# Side-chain changes in a minibinder against a bacterial OmpR/PhoB-type domain-containing protein

Target sequence: MKAPEGEGLIQLNQNGKKSIYYAPRKRMLSNGESRVRLSKQRSKLFSHLIAHPDEILSRTDVFRLLFPSTPLPENEYEAFKVLKLTTGIITQLRNKLKSVDPTLAESVKTIKGVGITYVPQAK

Starting binder: DEEREEEFEILLDAAEEFLRYLVRRARRKAKNPKKAKKYDKIAEKLIKEFKKEMKKALKSGGTPDEVEEKFFKFLEKWKKAIQ

Predicted starting complex, target first:
């Protein structure tokens, strides 16, 4: 598969390799051997994370990113249930990344009690 | 087992993060620096207690449902403390 520049293809620098590609418009990840498609939600989250590696997103930040027209419930018990759903989306994203390359999954870092961020793995 | 413990820890992390969100929300509504400082002190105490209790529960074979049960009890403590 060719990976010409400027066609919406992003090279992910994992372990110093340039063999992992992400096509946001197609919601597709490839390691040159296989291809994995991301859901709309997982692709939107991953695209944001790789574009903003300086940001830490809390679960409320992730919810607002994925559901921008839906306010978080005012009732704290209902809001927590929504954040449990968001936790599931993050876990599913990591699992999809892991199926492509374990080091890619490790690039989505958890900062305990704070949120998630993207840190590309070197070497 | 490993899957239960992993789910427990993930949910604990989510609960702590959510408590910190609630603290920020309360500080914003208060519009009073003295109340905001008071809320920070209350929050740090409750978060420390919550984490301590959850670490004990995990060691005793606690389940993810226990995290939610305990979290809601701490949520009630928080609501009473900031009245």

All structures here were computed, so read every effect on binding as a prediction rather than a measurement.

## 1. p.Glu6Met + p.Lys79Arg

In the starting binder, the first template, Glu6 had no stable target contact and Lys79 only grazed target Glu76 and Tyr77. Bearing these substitutions, the binder was predicted to bind less strongly. Arg79 formed a salt bridge with target Glu76 and rested against Tyr77, while Met6 found no partner, so the contacts did not explain the loss.

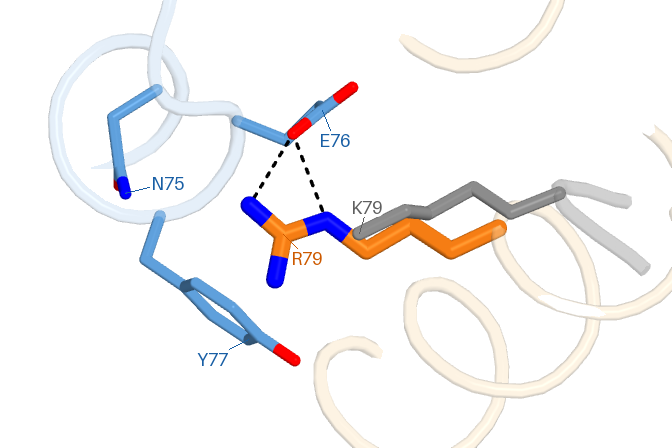
p.Lys79Arg near target Glu76 and Tyr77, with the old side chain gray, the new one orange and target residues blue. The close-ups each come from a single predicted structure, whose polar contacts are dashed; the text follows the consensus of the predictions, so the two can differ.

## 2. p.Glu16Gln + p.Glu17Gln + p.Leu75Ala

Binder Glu16 touched target Gly113, Glu17 held target Arg59 through a salt bridge and a backbone hydrogen bond, and Leu75 lay against target Glu76 and Tyr77. The combination was predicted to weaken binding greatly. No reliable complex emerged. Removing charge beside Arg59 may have mattered, as may shortening the leucine.

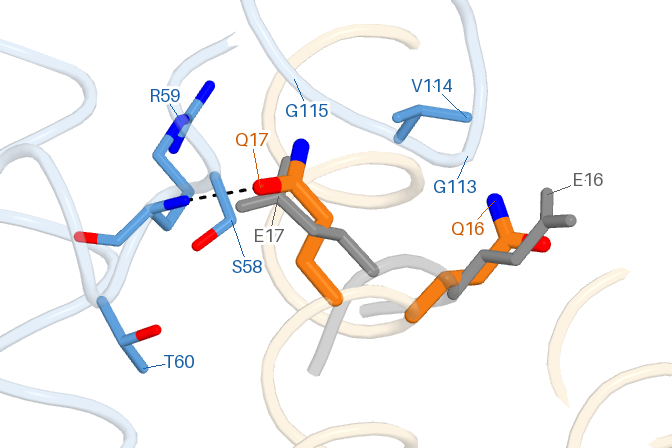
p.Glu17Gln + p.Glu16Gln near target Arg59, Gly113 and Val114.

## 3. p.Glu6Met + p.Tyr21Leu + p.Phe74Arg

Binder Tyr21, on helix 1, leaned on target Thr60 and Leu72; Glu6 and Phe74 had no lasting contacts. Against the template, this was predicted to be a better binder, and it became the new template.

The binder shifted, with Leu21 brushing target Leu83, Met6 reaching target Thr91, and Ile10 settling against target Thr87, Gly88 and Thr91. Binder Asp13 left target Lys112 and Gly113. The added nonpolar packing along the target helix probably helped, though no single change could be credited.

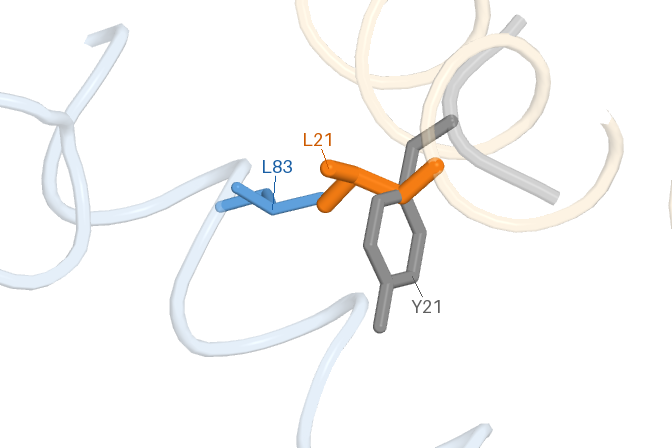
p.Tyr21Leu beside target Leu83, with the old binder overlaid on the new pose.

## 4. p.Ala14Trp + p.Glu68Tyr

Binder Ala14 nestled among target Phe80, Leu83 and Lys84, while Glu68, on binder helix 3, touched Phe80 and paired with Lys84. When binding was modelled, these changes hurt it badly. The binder could not be placed with confidence. Tryptophan was probably too large for the alanine's space, and tyrosine lacked the charge that complemented Lys84.

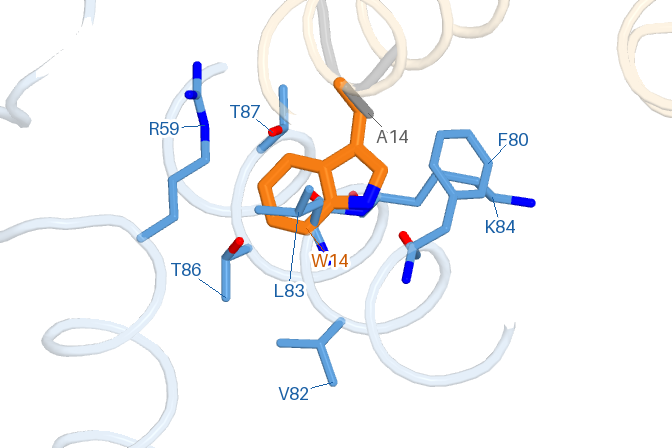
p.Ala14Trp overlaid on the earlier pose, among target Phe80, Leu83 and Lys84.

## 5. p.Leu11Arg + p.Ala14Val

Binder Leu11 and Ala14 both lay against target Phe80 and Lys84. With these substitutions, the binder was expected to bind less strongly. Arg11 put a positive charge near target Lys84, Val14 reached target Arg59 and Thr87, and the pose moved, pulling binder Met6 and Ile10 off target Thr91. Repulsion, crowding by the branched valine, or both could have been responsible.

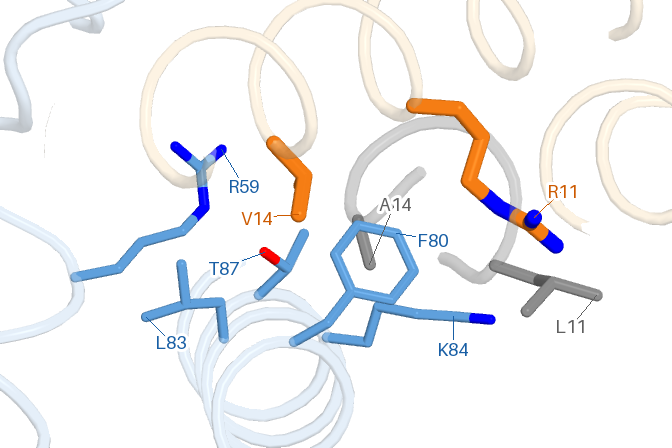
p.Ala14Val + p.Leu11Arg near target Arg59, Phe80 and Lys84.

## 6. p.Ala14Asn + p.Phe72Lys

Binder Ala14 contacted target Phe80, Leu83 and Lys84, and binder Phe72 met the rings of target Tyr77 and Phe80. In the computational screen, the pair was predicted to weaken binding sharply. No dependable pose resulted. Both changes brought polar groups to a largely nonpolar patch, where shedding their water would likely be costly.

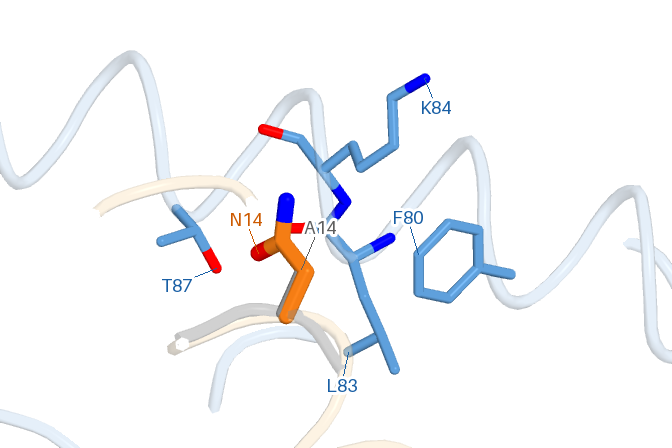
p.Ala14Asn overlaid on the earlier pose, beside target Phe80, Leu83 and Lys84.

## 7. p.Glu68Gln + p.Lys79Arg

Binder Glu68 and Lys79 formed salt bridges with target Lys84 and Glu76, respectively. Relative to the template, the changes were predicted to leave a poorer binder. Arg79 kept its bridge, whereas Gln68 stayed on target Phe80 but offered Lys84 only a neutral hydrogen bond. The lost charge was a plausible cause, although p.Lys79Arg had also appeared in the weaker design 1.

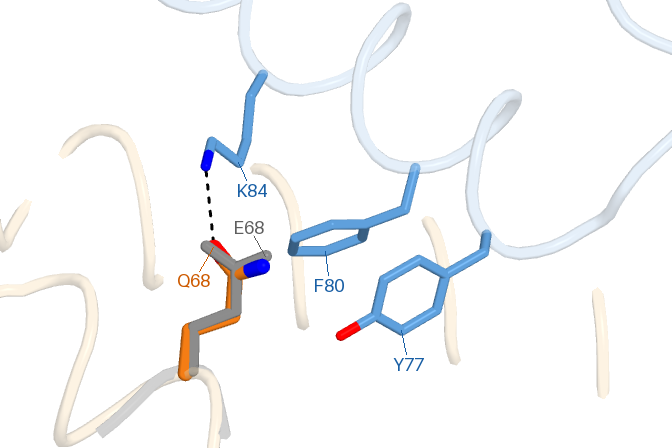
p.Glu68Gln near target Tyr77, Phe80 and Lys84.

## 8. p.Asp13Glu + p.Leu58Ile

Binder Asp13 paired with target Arg59 and touched Thr87; Leu58, on binder helix 2, made no persistent contact. Evaluated together, the changes helped predicted binding, and both were carried forward.

Glu13 kept the same partners. Elsewhere, binder Glu17 gained a hydrogen bond to the target Gly113 backbone and binder Phe71 met target Phe80, while binder Arg25 lost its bridge to target Glu76. The longer acid may have let the helix settle differently while still holding Arg59, but an effect of Ile58 could not be excluded.

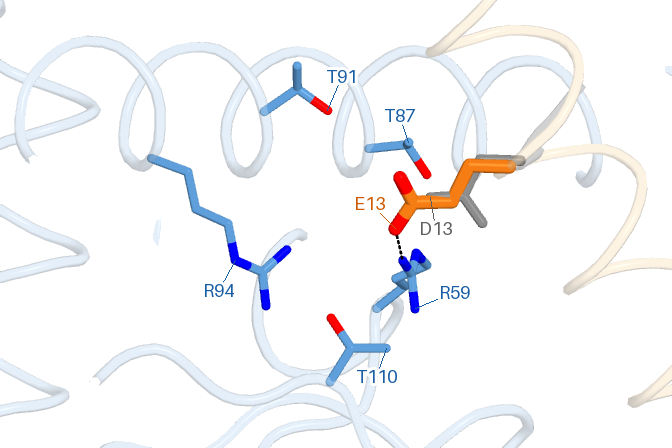
p.Asp13Glu near target Arg59 and Thr87.

## 9. p.Ala14Asn + p.Phe72Lys

In the updated template, Ala14 still faced target Phe80, Leu83 and Lys84, and Phe72 still touched target Tyr77 and Phe80. Bearing this pair, the binder was predicted to bind far less strongly. As in design 6, its placement was uncertain, again suggesting that at least one of these positions needed a nonpolar side chain.

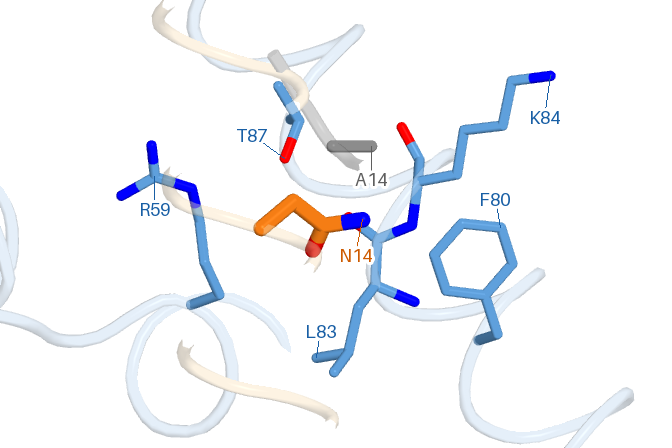
p.Ala14Asn near target Phe80, Leu83 and Lys84.

## 10. p.Leu11Tyr + p.Glu13Gln + p.Glu68Phe

Binder Leu11 touched target Phe80, while Glu13 and Glu68 bridged to target Arg59 and Lys84, respectively. The screen predicted much weaker binding. Tyr11 hydrogen-bonded to target Lys84, Gln13 retained only target Thr87, and Phe68 lay against target Tyr77 and Phe80. The aromatic contacts apparently could not make up for the missing salt bridges.

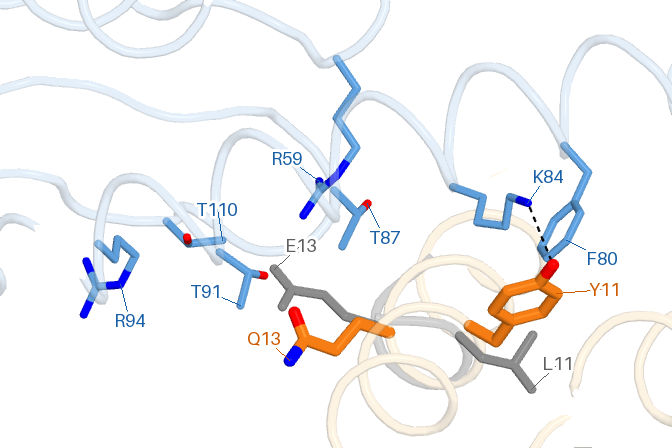
p.Glu13Gln + p.Leu11Tyr near target Arg59, Lys84 and Thr87.

## 11. p.Ala14Gly + p.Ala15Arg + p.Glu17Asp

Both binder alanines touched target Phe80, and binder Glu17 engaged target Arg59, Lys112 and Gly113. Compared with the template, this was predicted to be a far poorer binder. There was no trustworthy pose to inspect. Glycine may have loosened the helix, arginine may have suited Phe80 poorly, and aspartate may have fallen short of the glutamate's partners.

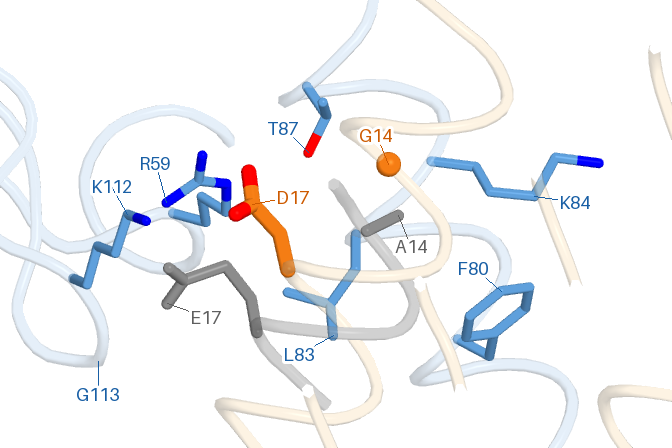
p.Glu17Asp + p.Ala14Gly overlaid on the earlier pose, near target Arg59, Phe80 and Gly113.

## 12. p.Ala15Ile + p.Arg20Ile

Binder Ala15 contacted target Phe80, and binder Arg20 lay against target Lys112 and Gly113, bringing like charges together. When binding was computed, the changes helped, and this design became the template.

Each isoleucine kept its predecessor's packing partners, while binder Glu16 gained contact with target Lys112 and binder Met6 returned to target Thr91. Ile20 probably relieved repulsion, and Ile15 offered Phe80 more nonpolar surface; their contributions were not separated.

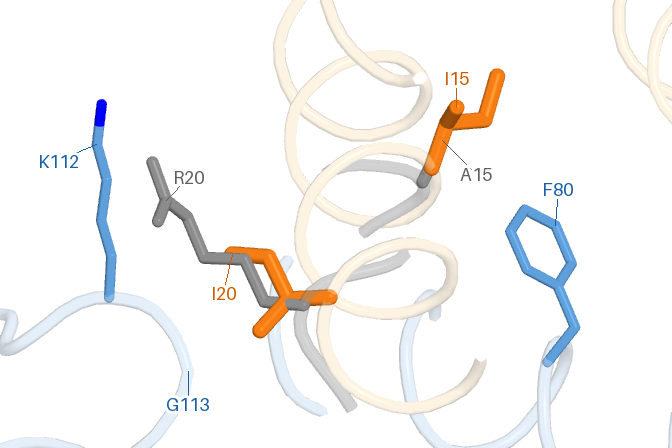
p.Arg20Ile + p.Ala15Ile near target Phe80, Lys112 and Gly113.

## 13. p.Glu13Ser + p.Glu68Lys

Binder Glu13 paired with target Arg59, and binder Glu68 with target Lys84, also hydrogen-bonding to Tyr77. Carrying these substitutions, the binder was expected to bind much less strongly. Ser13 hardly reached Arg59, Lys68 kept only target Phe80, and binder Glu17 lost its own bridge to Arg59. Depriving the target's basic residues of acidic partners was the likely cost.

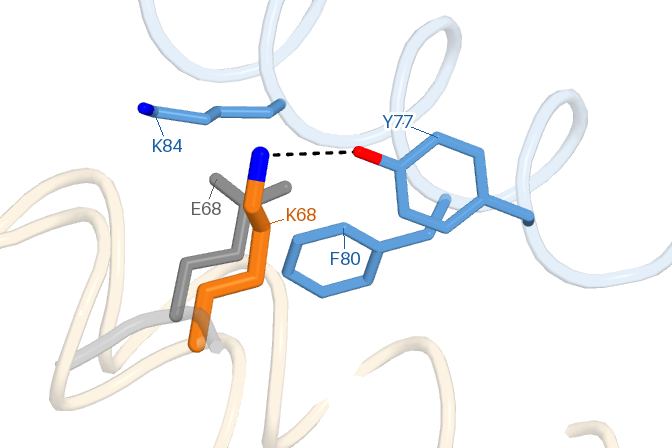
p.Glu68Lys near target Tyr77, Phe80 and Lys84.

## 14. p.Ile15Leu + p.Glu68Met

Binder Ile15 and Glu68 both touched target Phe80, with Glu68 also bonding to target Tyr77 and Lys84. These changes were predicted to weaken binding greatly. Leu15 and Met68 both stayed on Phe80, but methionine merely rested against Tyr77 and made no salt bridge. This again pointed to the carboxylate, though leucine's different shape may have contributed.

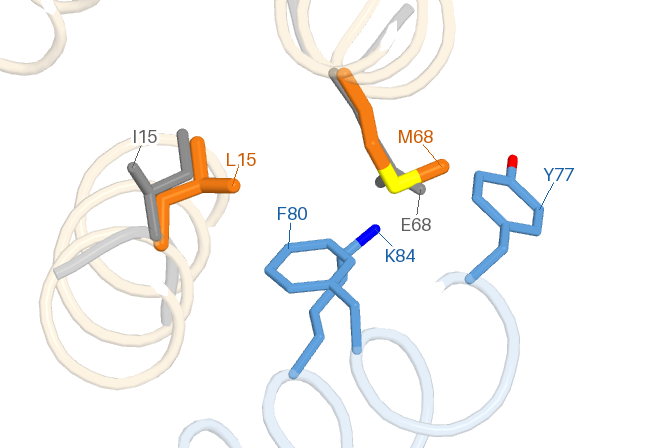
p.Glu68Met + p.Ile15Leu near target Tyr77, Phe80 and Lys84.

## 15. p.Glu5Leu + p.Glu44Arg + p.Leu75Lys

Binder Glu5 and Glu44 had no regular target partners, and Leu75 skimmed target Glu76. Predicted binding was about level with that of the template, which was retained. Lys75 formed a salt bridge with target Glu76 as binder Lys79 lost its own, so one ion pair seemingly just replaced another.

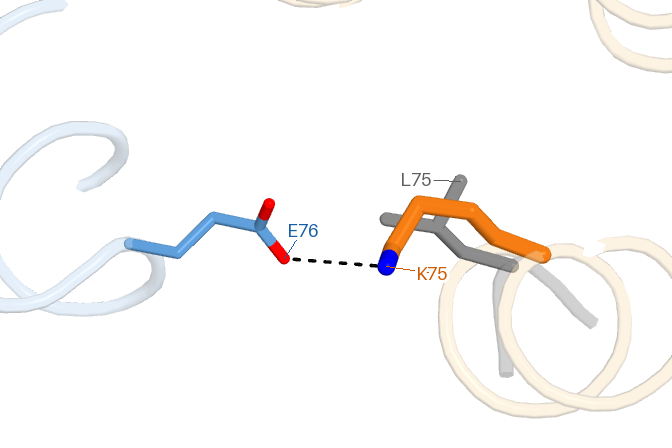
p.Leu75Lys beside target Glu76.

## 16. p.Ile10Leu + p.Glu17Ser

Binder Ile10 fitted against target Lys84, Thr87, Gly88 and Thr91, while binder Glu17 linked target Arg59 and the Gly113 backbone. On evaluation, the changes hurt predicted binding severely. Leu10 retained only Thr91, and Ser17 touched Arg59 with neither the salt bridge nor the hydrogen bond. Both isoleucine's branching and glutamate's charge and reach may have been missed.

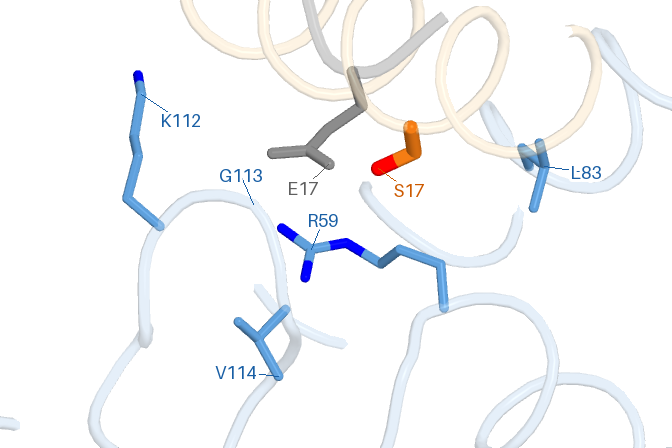
p.Glu17Ser near target Arg59, Lys112 and Gly113.

## 17. p.Glu17Gln + p.Phe72Met

Binder Glu17 engaged target Arg59, Lys112 and Gly113, and binder Phe72 sat against target Tyr77 and Phe80. With these substitutions, the binder was predicted to bind less strongly. Gln17 preserved the Gly113 hydrogen bond but lost the Arg59 salt bridge, while Met72 kept both aromatic neighbours. The missing charge, the missing ring or both probably accounted for the decline.

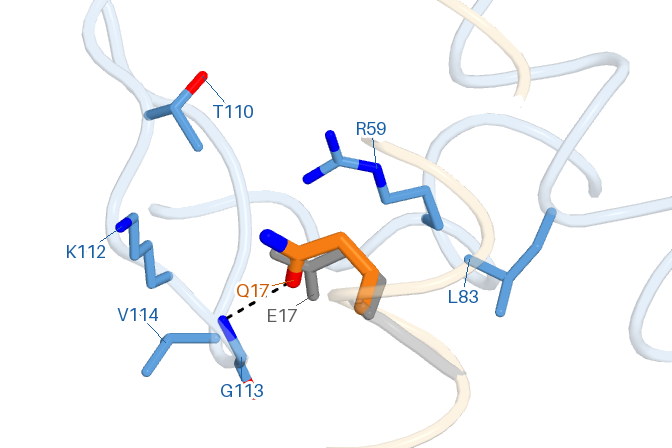
p.Glu17Gln near target Arg59, Lys112 and Gly113.

## What the predictions favor

Design 12 was the best overall, with predicted binding far better than at the start. It combined the changes from designs 3, 8 and 12: p.Glu6Met + p.Asp13Glu + p.Ala15Ile + p.Arg20Ile + p.Tyr21Leu + p.Leu58Ile + p.Phe74Arg.

Final binder: DEEREMEFEILLEAIEEFLILLVRRARRKAKNPKKAKKYDKIAEKLIKEFKKEMKKAIKSGGTPDEVEEKFFKRLEKWKKAIQ

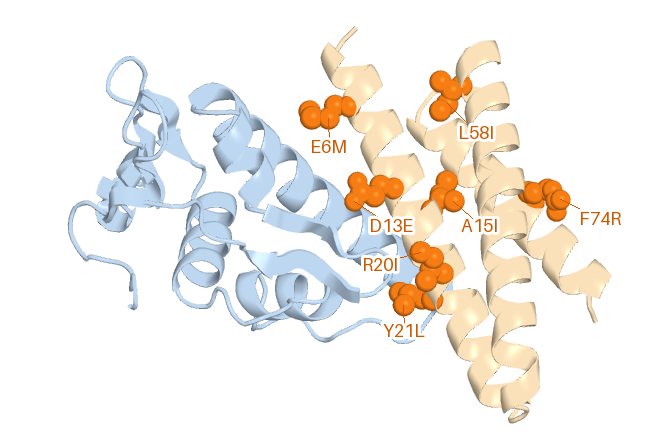
The final complex, with the target pale blue, the binder pale orange and side chains that differ from the start as orange spheres.

The predictions favored a nonpolar face, built from binder helices 1 and 3, covering the target helix around Phe80. Binder Leu11, Ile15, Phe18, Phe71 and Phe72 surrounded that ring, with a small alanine at position 14 and Ile10 extending the packing toward target Thr91.

Around that face they favored glutamates: binder positions 13 and 17 for target Arg59, and 68 for target Lys84 and Tyr77. The best design also placed uncharged Ile20 beside target Lys112, and Lys79 opposite target Glu76.

Because changes always came in groups, these preferences remain inferences. Taken together, the predictions argued against removing the charge at binder positions 13, 17 or 68, replacing Ala14, or adding positive charge at 11, 15 or 72.